# Minibinder mutations at an acidic site on a Haloarcula helix-turn-helix protein

A lone histidine, flanked by glutamates and an aspartate in a surface loop, marked the site on the target, a helix-turn-helix domain-containing protein from Haloarcula. The starting design was an 89-residue helical minibinder that faced this site with helices 2 and 3. All structures and binding outcomes were computed by a model, and none was measured.

Target sequence: MTDSDDDDPLKSLEIDRNQYDRKRMAKALEELVAIDNETGDPIILDSFQELDSRRQISALLLAKRAAHALEHIEEDEVGMKSSEIAERTNVAGSTVRRYASDKLSFISNDNGIDGYYIPRTKIGQAVDFITAAKDQ

Starting binder sequence: SLLARLTFGLIAREIDAFLERVLRGEVTDREFDDFKKRTGVEARRARKRFRASPDERVRELADRLFAEAYAELLEVKKIFEELQRLRNQ

Structure prediction before any mutation:
């Protein structure tokens, strides 16, 4: 009898990180942003307009991450330029740049991806930020 | 399979033809963005089609051919950006 106790109490803590992130993204974006199943483009839903500007920016960029997880776009396509964000949110481009650079620590802008994007490691922070408004 | 190679071969020919237009200076930023987006959709659609095959070798081939096509798109993007930079001095 080499192994009489296979039940490790720590296994209850194990999760599938990919499925966990997918479930959280889906819940955060529910009624806010849908994803075109052909192109991966974000589709604005009715409740989106009720969000403040910072959460609108965050929801659009989180939707790009969801589209990537669904394989509608590639990793280099998860960003949005400030002009593109401004068109979809009706927030002035200068305000988009200020918020994305100064106020939203989970948003980056670097050489590898065109525009502003949420790094994979910061998806949880974006989810938390968006859902804080919904939980109110 | 032969069908997957033919399908991705047509996509590669589209990319090659577009590169020739890029090299001749005939492509605007908007035209480039539109081409990359549409061609990406075509390539992903082709990959999805052949990933549905019951034959694992066909599924693996689809992933490889997609990666090759998308790498070519990214190379054309680099060339386009360099040419735009040179034109702007």
């Amino acid at each position: 009898m080499t192994d009489s106790d296979d039940d490790d109490p720590l296994k209850s803590l194990e999760i599938d990180r990919n499925q966990y992130d997918r479930k959280r993204m889906a819940k955060a974006l529910e009624e806010l942003v849908a994803i075109d199943n052909e192109t991966g483009d974000p589709i604005i839903l009715d409740s989106f307009q009720e969000l403040d500007s910072r959460r609108q920016i965050s929801a659009l960029l989180l939707a790009k991450r969801a589209a990537h997880a669904l394989e509608h776009i590639e990793e280099d396509e998860v960003g949005m330029k400030s002009s593109e964000i401004a068109e979809r949110t009706n927030v002035a481009g200068s305000t988009v740049r200020r918020y994305a650079s100064d106020k939203l620590s989970f948003i980056s802008n670097d050489n590898g991806i065109d525009g502003y994007y949420i790094p994979r490691t910061k998806i949880g922070q974006a989810v938390d930020f968006i859902t804080a408004a919904k939980d109110q | 399979s032969l069908l997957a190679r033919l399908t991705f071969g047509l996509i590669a020919r589209e990319i090659d033809a577009f590169l020739e237009r890029v090299l001749r200076g005939e492509v605007t930023d908007r035209e480039f963005d539109d081409f990359k987006k549409r061609t990406g959709v075509e390539a992903r659609r082709a990959r999805k089609r052949f990933r549905a095959s019951p034959d694992e070798r066909v599924r693996e081939l689809a992933d490889r051919l997609f990666a090759e096509a998308y790498a070519e798109l990214l190379e054309v993007k680099k060339i386009f950006e360099e040419l735009q930079r040179l034109r702007n001095q």

The histidine was target H72. Each variant was built on the best design so far, the incumbent, and compared with it. Mutations always refer to the binder.

## 1. V41->L + R44->I + F66->G

This variant underperformed the starting design in silico and could not be placed reliably. R44 had packed on target H72, hydrogen-bonded to its backbone and formed salt bridges with E74 and E77, while V41 had rested on target T39 and F66 on E74. Isoleucine cannot supply those polar bonds and glycine has no side chain, so several losses may have contributed.

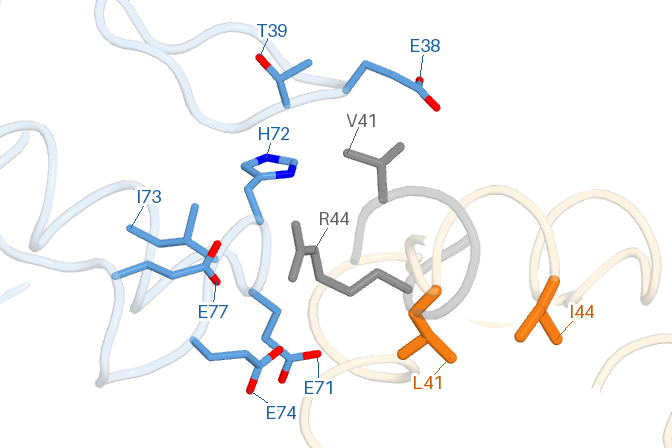
R44->I and V41->L overlaid on the earlier pose near T39, H72, E74 and E77, with old side chains gray, new ones orange and target residues blue. The close-ups each come from a single predicted structure, whose polar contacts are dashed; the text counts only contacts that most of the models share.

## 2. E81->K

E81->K was predicted to improve binding and became the incumbent. In helix 3, the glutamate had sat close to the like charge of target D114. Lysine probably relieved that repulsion, although it now lay near another positive residue, the target's own K81.

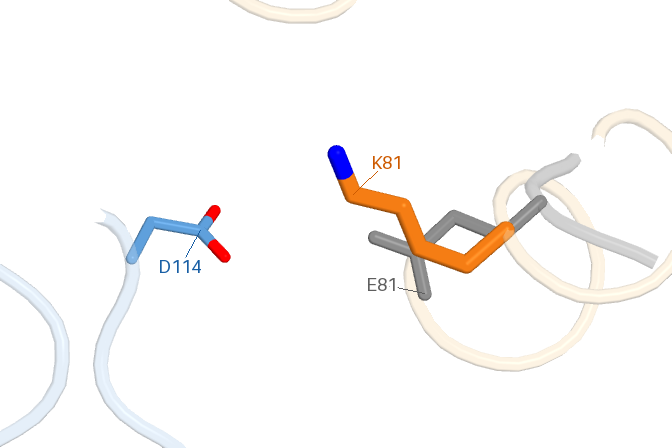
E81->K beside target D114.

## 3. R51->F + Y70->R + L74->T + K77->R

The model rated this variant far less likely to bind and found no dependable pose. Y70 had packed on target E74 and D76 and hydrogen-bonded to D76 and E77. L74 had packed on D76, while R51 had paired with target E71 and K77 with D76 and D114. Added positive charge evidently did not compensate for disturbing these contacts, but no single mutation could be blamed.

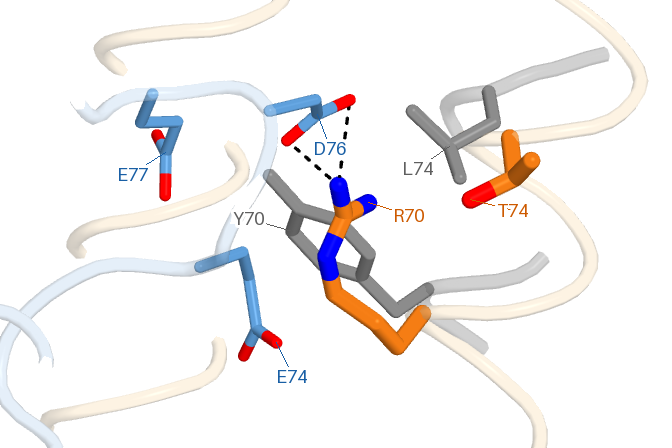
Y70->R and L74->T with target E74, D76 and E77.

## 4. K48->N + F66->Y

The pair scored above the incumbent and was carried forward. Y66 retained the packing on target E74 and added a hydrogen bond, as its hydroxyl allows. Elsewhere, binder R47 gained a hydrogen bond to the backbone of target E71, and R44 lost its salt bridge with E74. Position 48 made no stable contact, so tyrosine was the likelier contributor, though it was not tested alone.

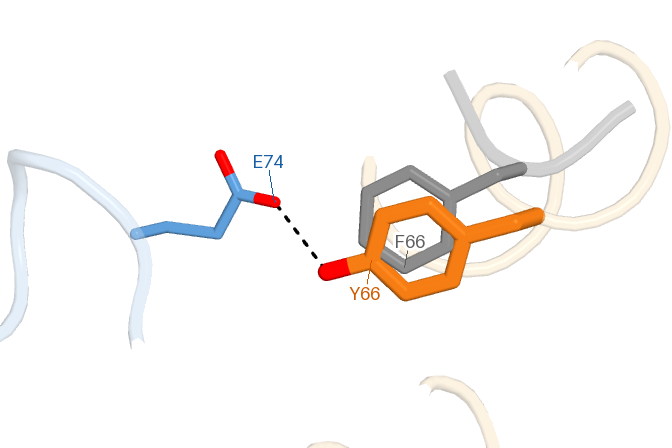
F66->Y next to target E74.

## 5. V41->L + R47->Y

Predicted binding was severely impaired, and the binder's position became uncertain. Tyrosine may have been unable to reproduce the bond from R47 to the backbone of target E71. Leucine could also have fitted poorly where the smaller V41 had met target T39.

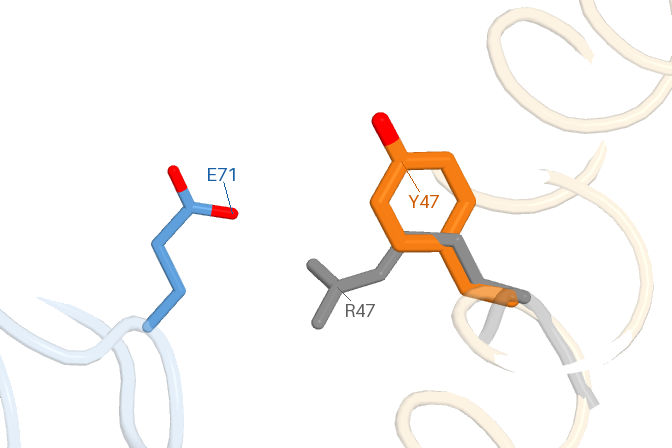
R47->Y superimposed on the earlier pose at target E71.

## 6. A17->P + K37->Y + V76->T

This combination outperformed the incumbent in silico and replaced it. In helix 2, K37 had formed a salt bridge with D41 on a target strand. Y37 instead hydrogen-bonded to D41 and packed against both it and T39, suggesting that a ring with a polar tip suited this patch. The other two positions had no persistent target contact, and their share of the gain was unresolved.

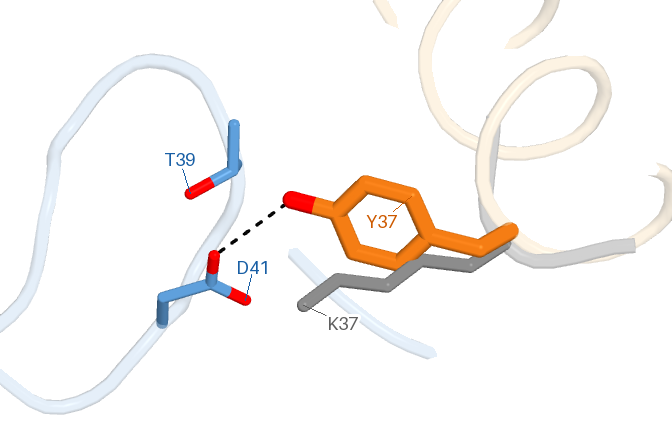
K37->Y with target T39 and D41.

## 7. R47->N

By the model, R47->N alone made binding much less likely and left no trustworthy pose. In the incumbent, R47 had engaged target E71 through both a backbone hydrogen bond and a salt bridge. Asparagine can donate hydrogen bonds, but it probably lacked the reach, and it carries no charge.

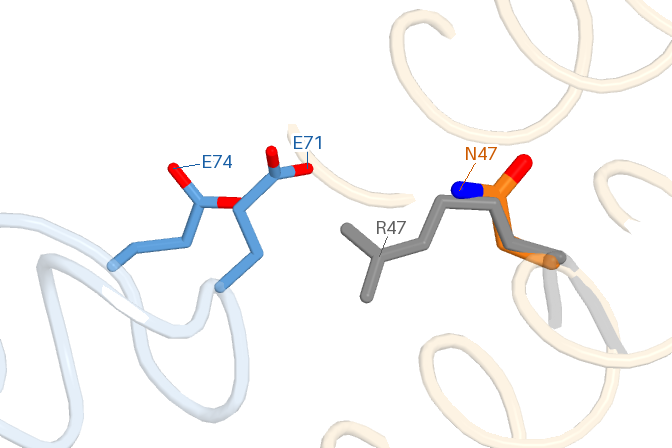
R47->N laid over the earlier pose near target E71 and E74.

## 8. R44->M + R45->Y

The double mutant scored far below the incumbent and did not dock convincingly. R44 had bonded to the backbone of target H72, packed on H72 and I73 and paired with E77, while R45 had paired with target E38. Methionine might preserve some packing, but neither replacement could form a salt bridge, a plausible cause of the decline.

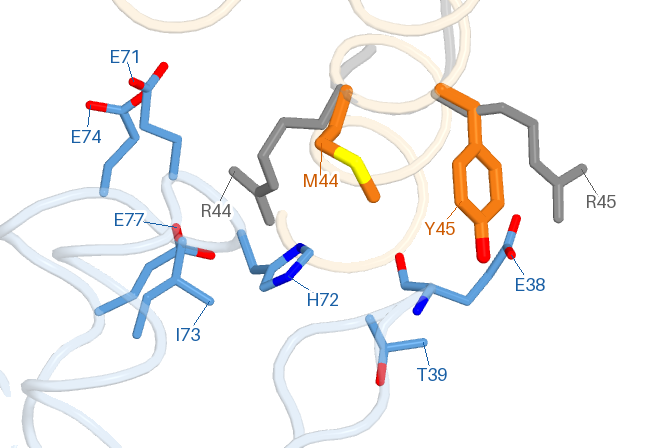
R44->M and R45->Y on the earlier pose, with target E38, H72, I73 and E77.

## 9. V41->I + Y70->L

These mutations were predicted to impair binding sharply, leaving the complex poorly defined. Leucine lacks the hydroxyl and flat ring with which Y70 had engaged target E74, D76 and E77. That loss offered a likely explanation, although the extra bulk of isoleucine against target T39 could also have mattered.

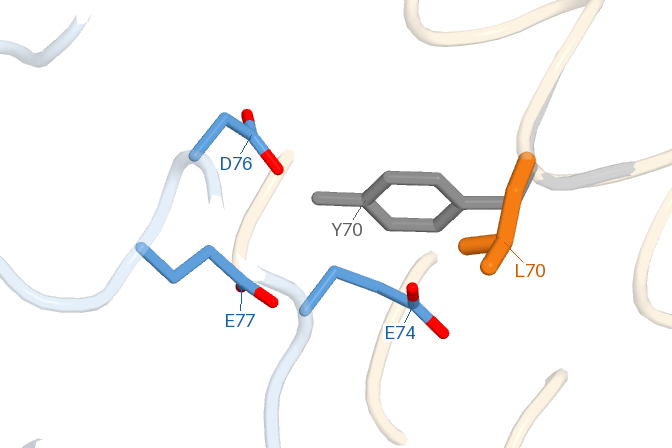
Y70->L overlaid on the earlier pose at target E74, D76 and E77.

## 10. Y70->N + K81->D

The variant underperformed by a wide margin in silico, with no reliable placement. Asparagine was polar but probably too short to replace Y70 against the acidic loop. Binder K81 had by now formed a salt bridge with target D114, and aspartate put a negative charge back at that position.

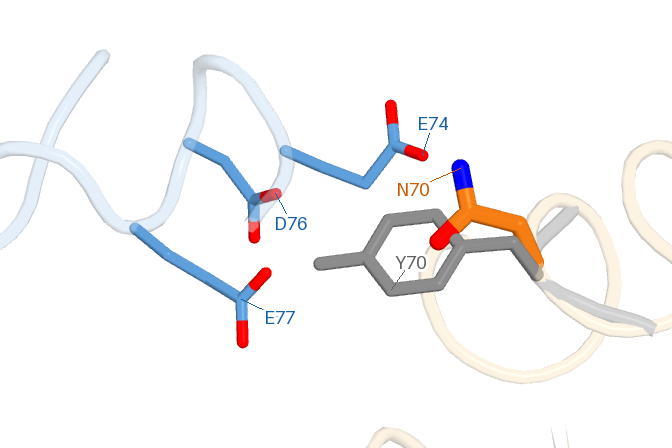
Y70->N set on the earlier pose beside target E74, D76 and E77.

## 11. K36->R + R51->T

Binding was far less likely by the model, which could not settle on a pose. Threonine could not maintain the salt bridge from R51 to target E71. Arginine retained the charge that K36 had offered target D76 but changed its shape. The two effects could not be separated.

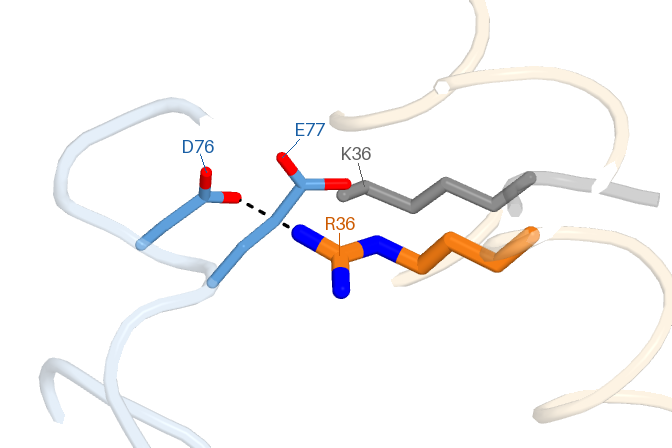
K36->R near target D76 and E77.

## 12. R13->A + D29->S + A62->G + D63->E

Together these scored above the incumbent, and all four were retained. None of the positions, which spanned the three helices, contacted the target steadily before or after. The contacts therefore did not explain the gain.

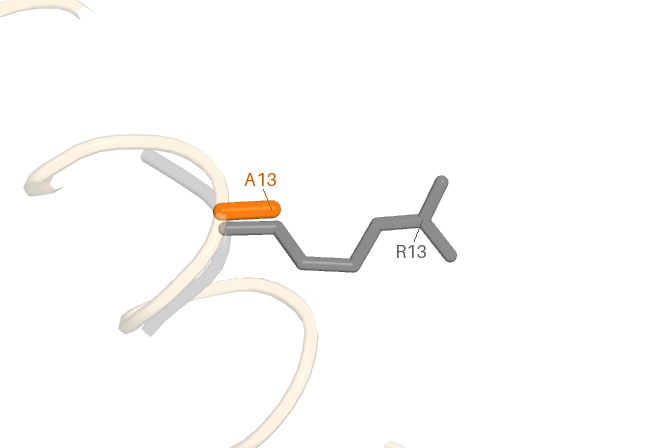
R13->A, with no target residue close enough to draw.

## 13. K36->R

On its own, K36->R was predicted to impair binding greatly. R36 kept the salt bridge with target D76, but binder Y70 lost its hydrogen bond to E77 and binder L74 no longer packed on D76. The larger guanidinium group may have disturbed the fit around this loop. This mutation could thus have accounted for the decline in variant 11 without R51->T.

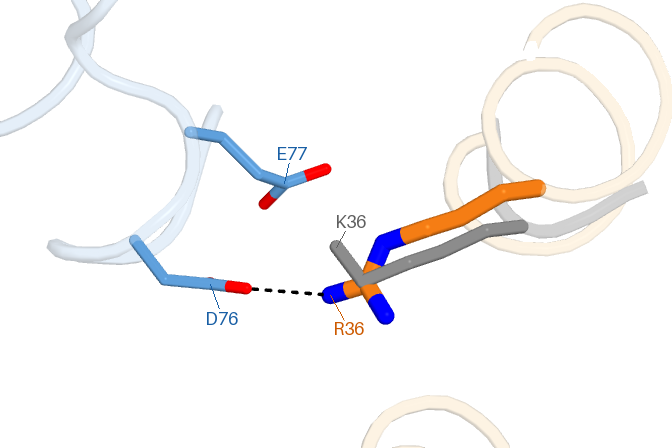
K36->R with target D76 and E77.

## 14. R49->E

R49->E underperformed the incumbent in silico. Neither side chain at this helix 2 position held a lasting target contact, so direct interactions gave no explanation. Charge reversal on the helix facing an acidic site may have weakened longer-range attraction.

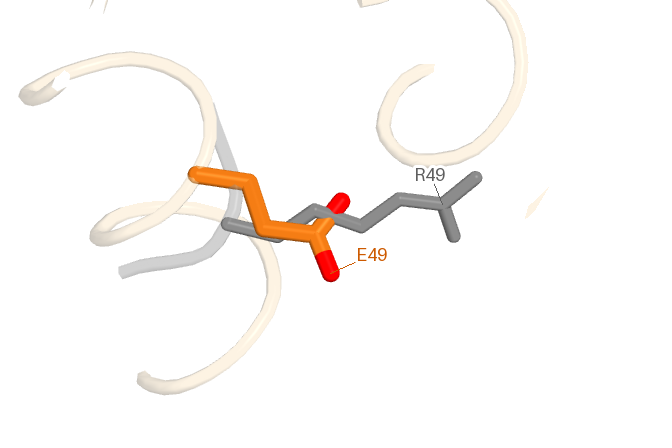
R49->E, with no target residue within drawing range.

## 15. D33->E + Y66->F + L74->K + K81->R

The set scored well below the incumbent, a large drop, and its pose was uncertain. Phenylalanine removed the hydroxyl that had bonded to target E74, and lysine replaced the leucine packed on target D76. The other two mutations preserved charge but altered the geometry of salt bridges from binder D33 to target K81 and from binder K81 to target D114. Any of these could have contributed.

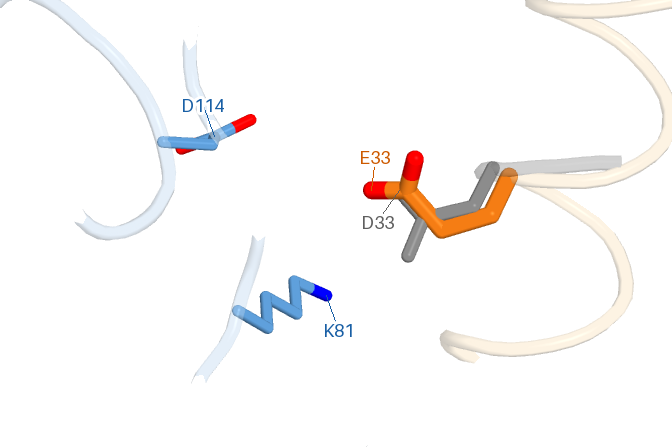
D33->E superimposed on the earlier pose near target K81 and D114.

## 16. R47->K + R51->I + L74->F + K81->H

The model judged this variant much less likely to bind and gave it no credible pose. Both arginines contacting target E71 were replaced, and lysine may not reproduce the backbone bond of R47 despite its charge. Phenylalanine added bulk at target D76, while mostly neutral histidine was a doubtful partner for target D114. Individual effects remained unresolved.

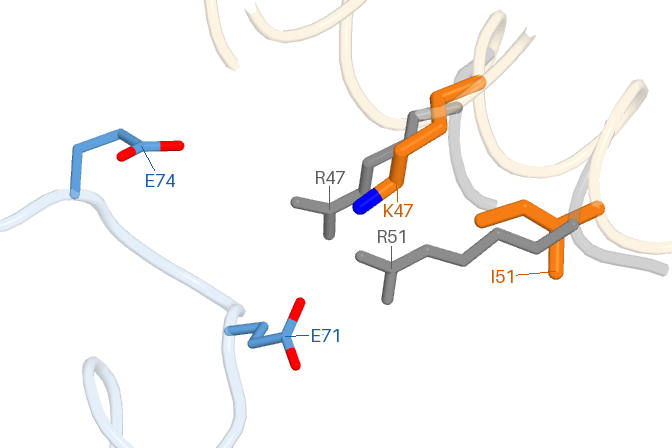
R47->K and R51->I laid over the earlier pose at target E71 and E74.

## 17. E14->R

Predicted binding was essentially unchanged, and the incumbent was kept. Position 14, in helix 1, made no steady target contact with either residue. Extra positive charge there apparently offered little.

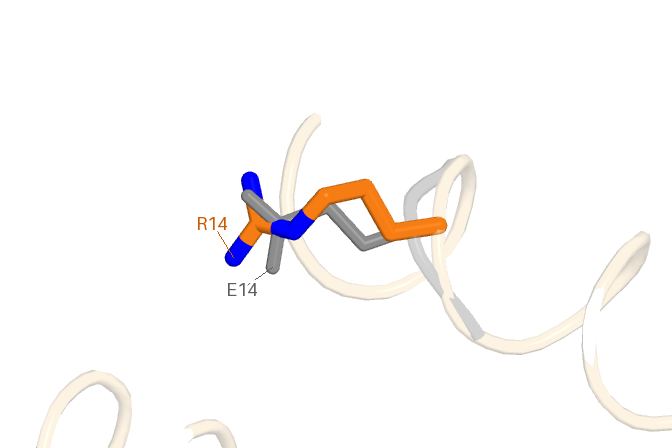
E14->R, with no target residue near enough to show.

## 18. Y37->H + A46->L + I79->R

This variant scored below the incumbent. Y37 had packed on and hydrogen-bonded to target D41, whereas H37 only grazed T39 and D41. The shorter side chain was the probable cause, although effects from positions 46 and 79, neither in stable contact with the target, could not be excluded.

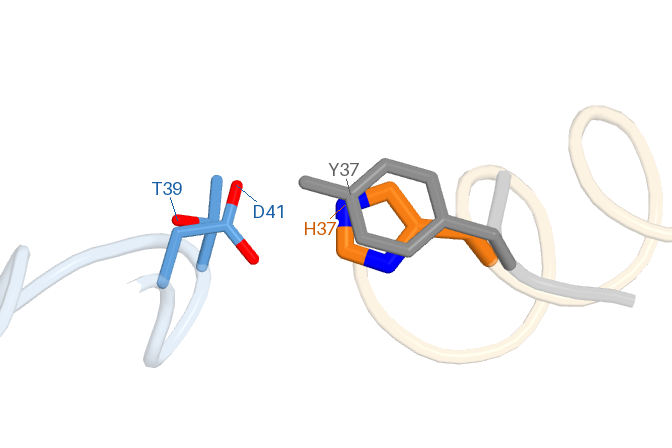
Y37->H with target T39 and D41.

## Final design and interface preferences

The best design was variant 12, which also carried the mutations of variants 2, 4 and 6. It far outperformed the starting design in silico, and its interface was predicted with confidence.

Final binder sequence: SLLARLTFGLIAAEIDPFLERVLRGEVTSREFDDFKYRTGVEARRARNRFRASPDERVRELGERLYAEAYAELLETKKIFKELQRLRNQ

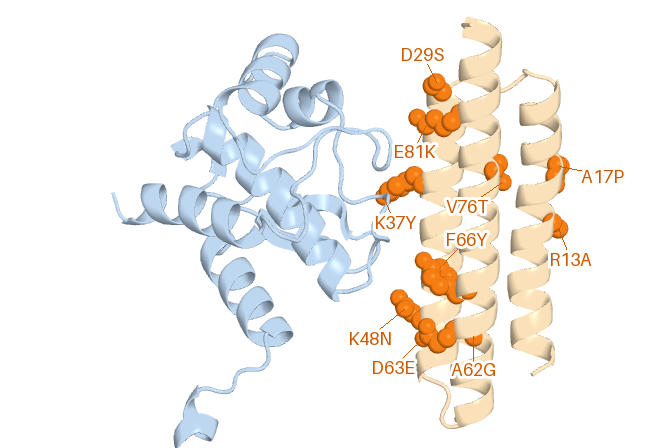
The final complex, with the target pale blue, the binder pale orange and side chains that differ from the start as orange spheres.

The predictions favored precisely placed positive side chains against this acidic site. Binder R44 engaged target H72, I73 and E77, R45 paired with E38, and R47 and R51 held E71. Lysines at binder positions 36 and 77 met target D76, and those at 77 and 81 met D114, while binder D33 complemented target K81. Single mutations directly supported lysine over arginine at 36, arginine over asparagine at 47, and lysine over glutamate at 81.

The model also favored tyrosines that both packed and hydrogen-bonded: Y37 at target D41, Y66 at E74, and Y70 across E74, D76 and E77. Binder V41 and L74 supplied aliphatic packing on target T39 and D76. Support for these five positions came from combined mutations and was less direct.

The predictions argued against acidic residues at binder positions 49 and 81, replacing the interface arginines or tyrosines, and enlarging V41. Charge alone was not sufficient, since even a lysine-to-arginine swap at position 36 carried a large predicted cost.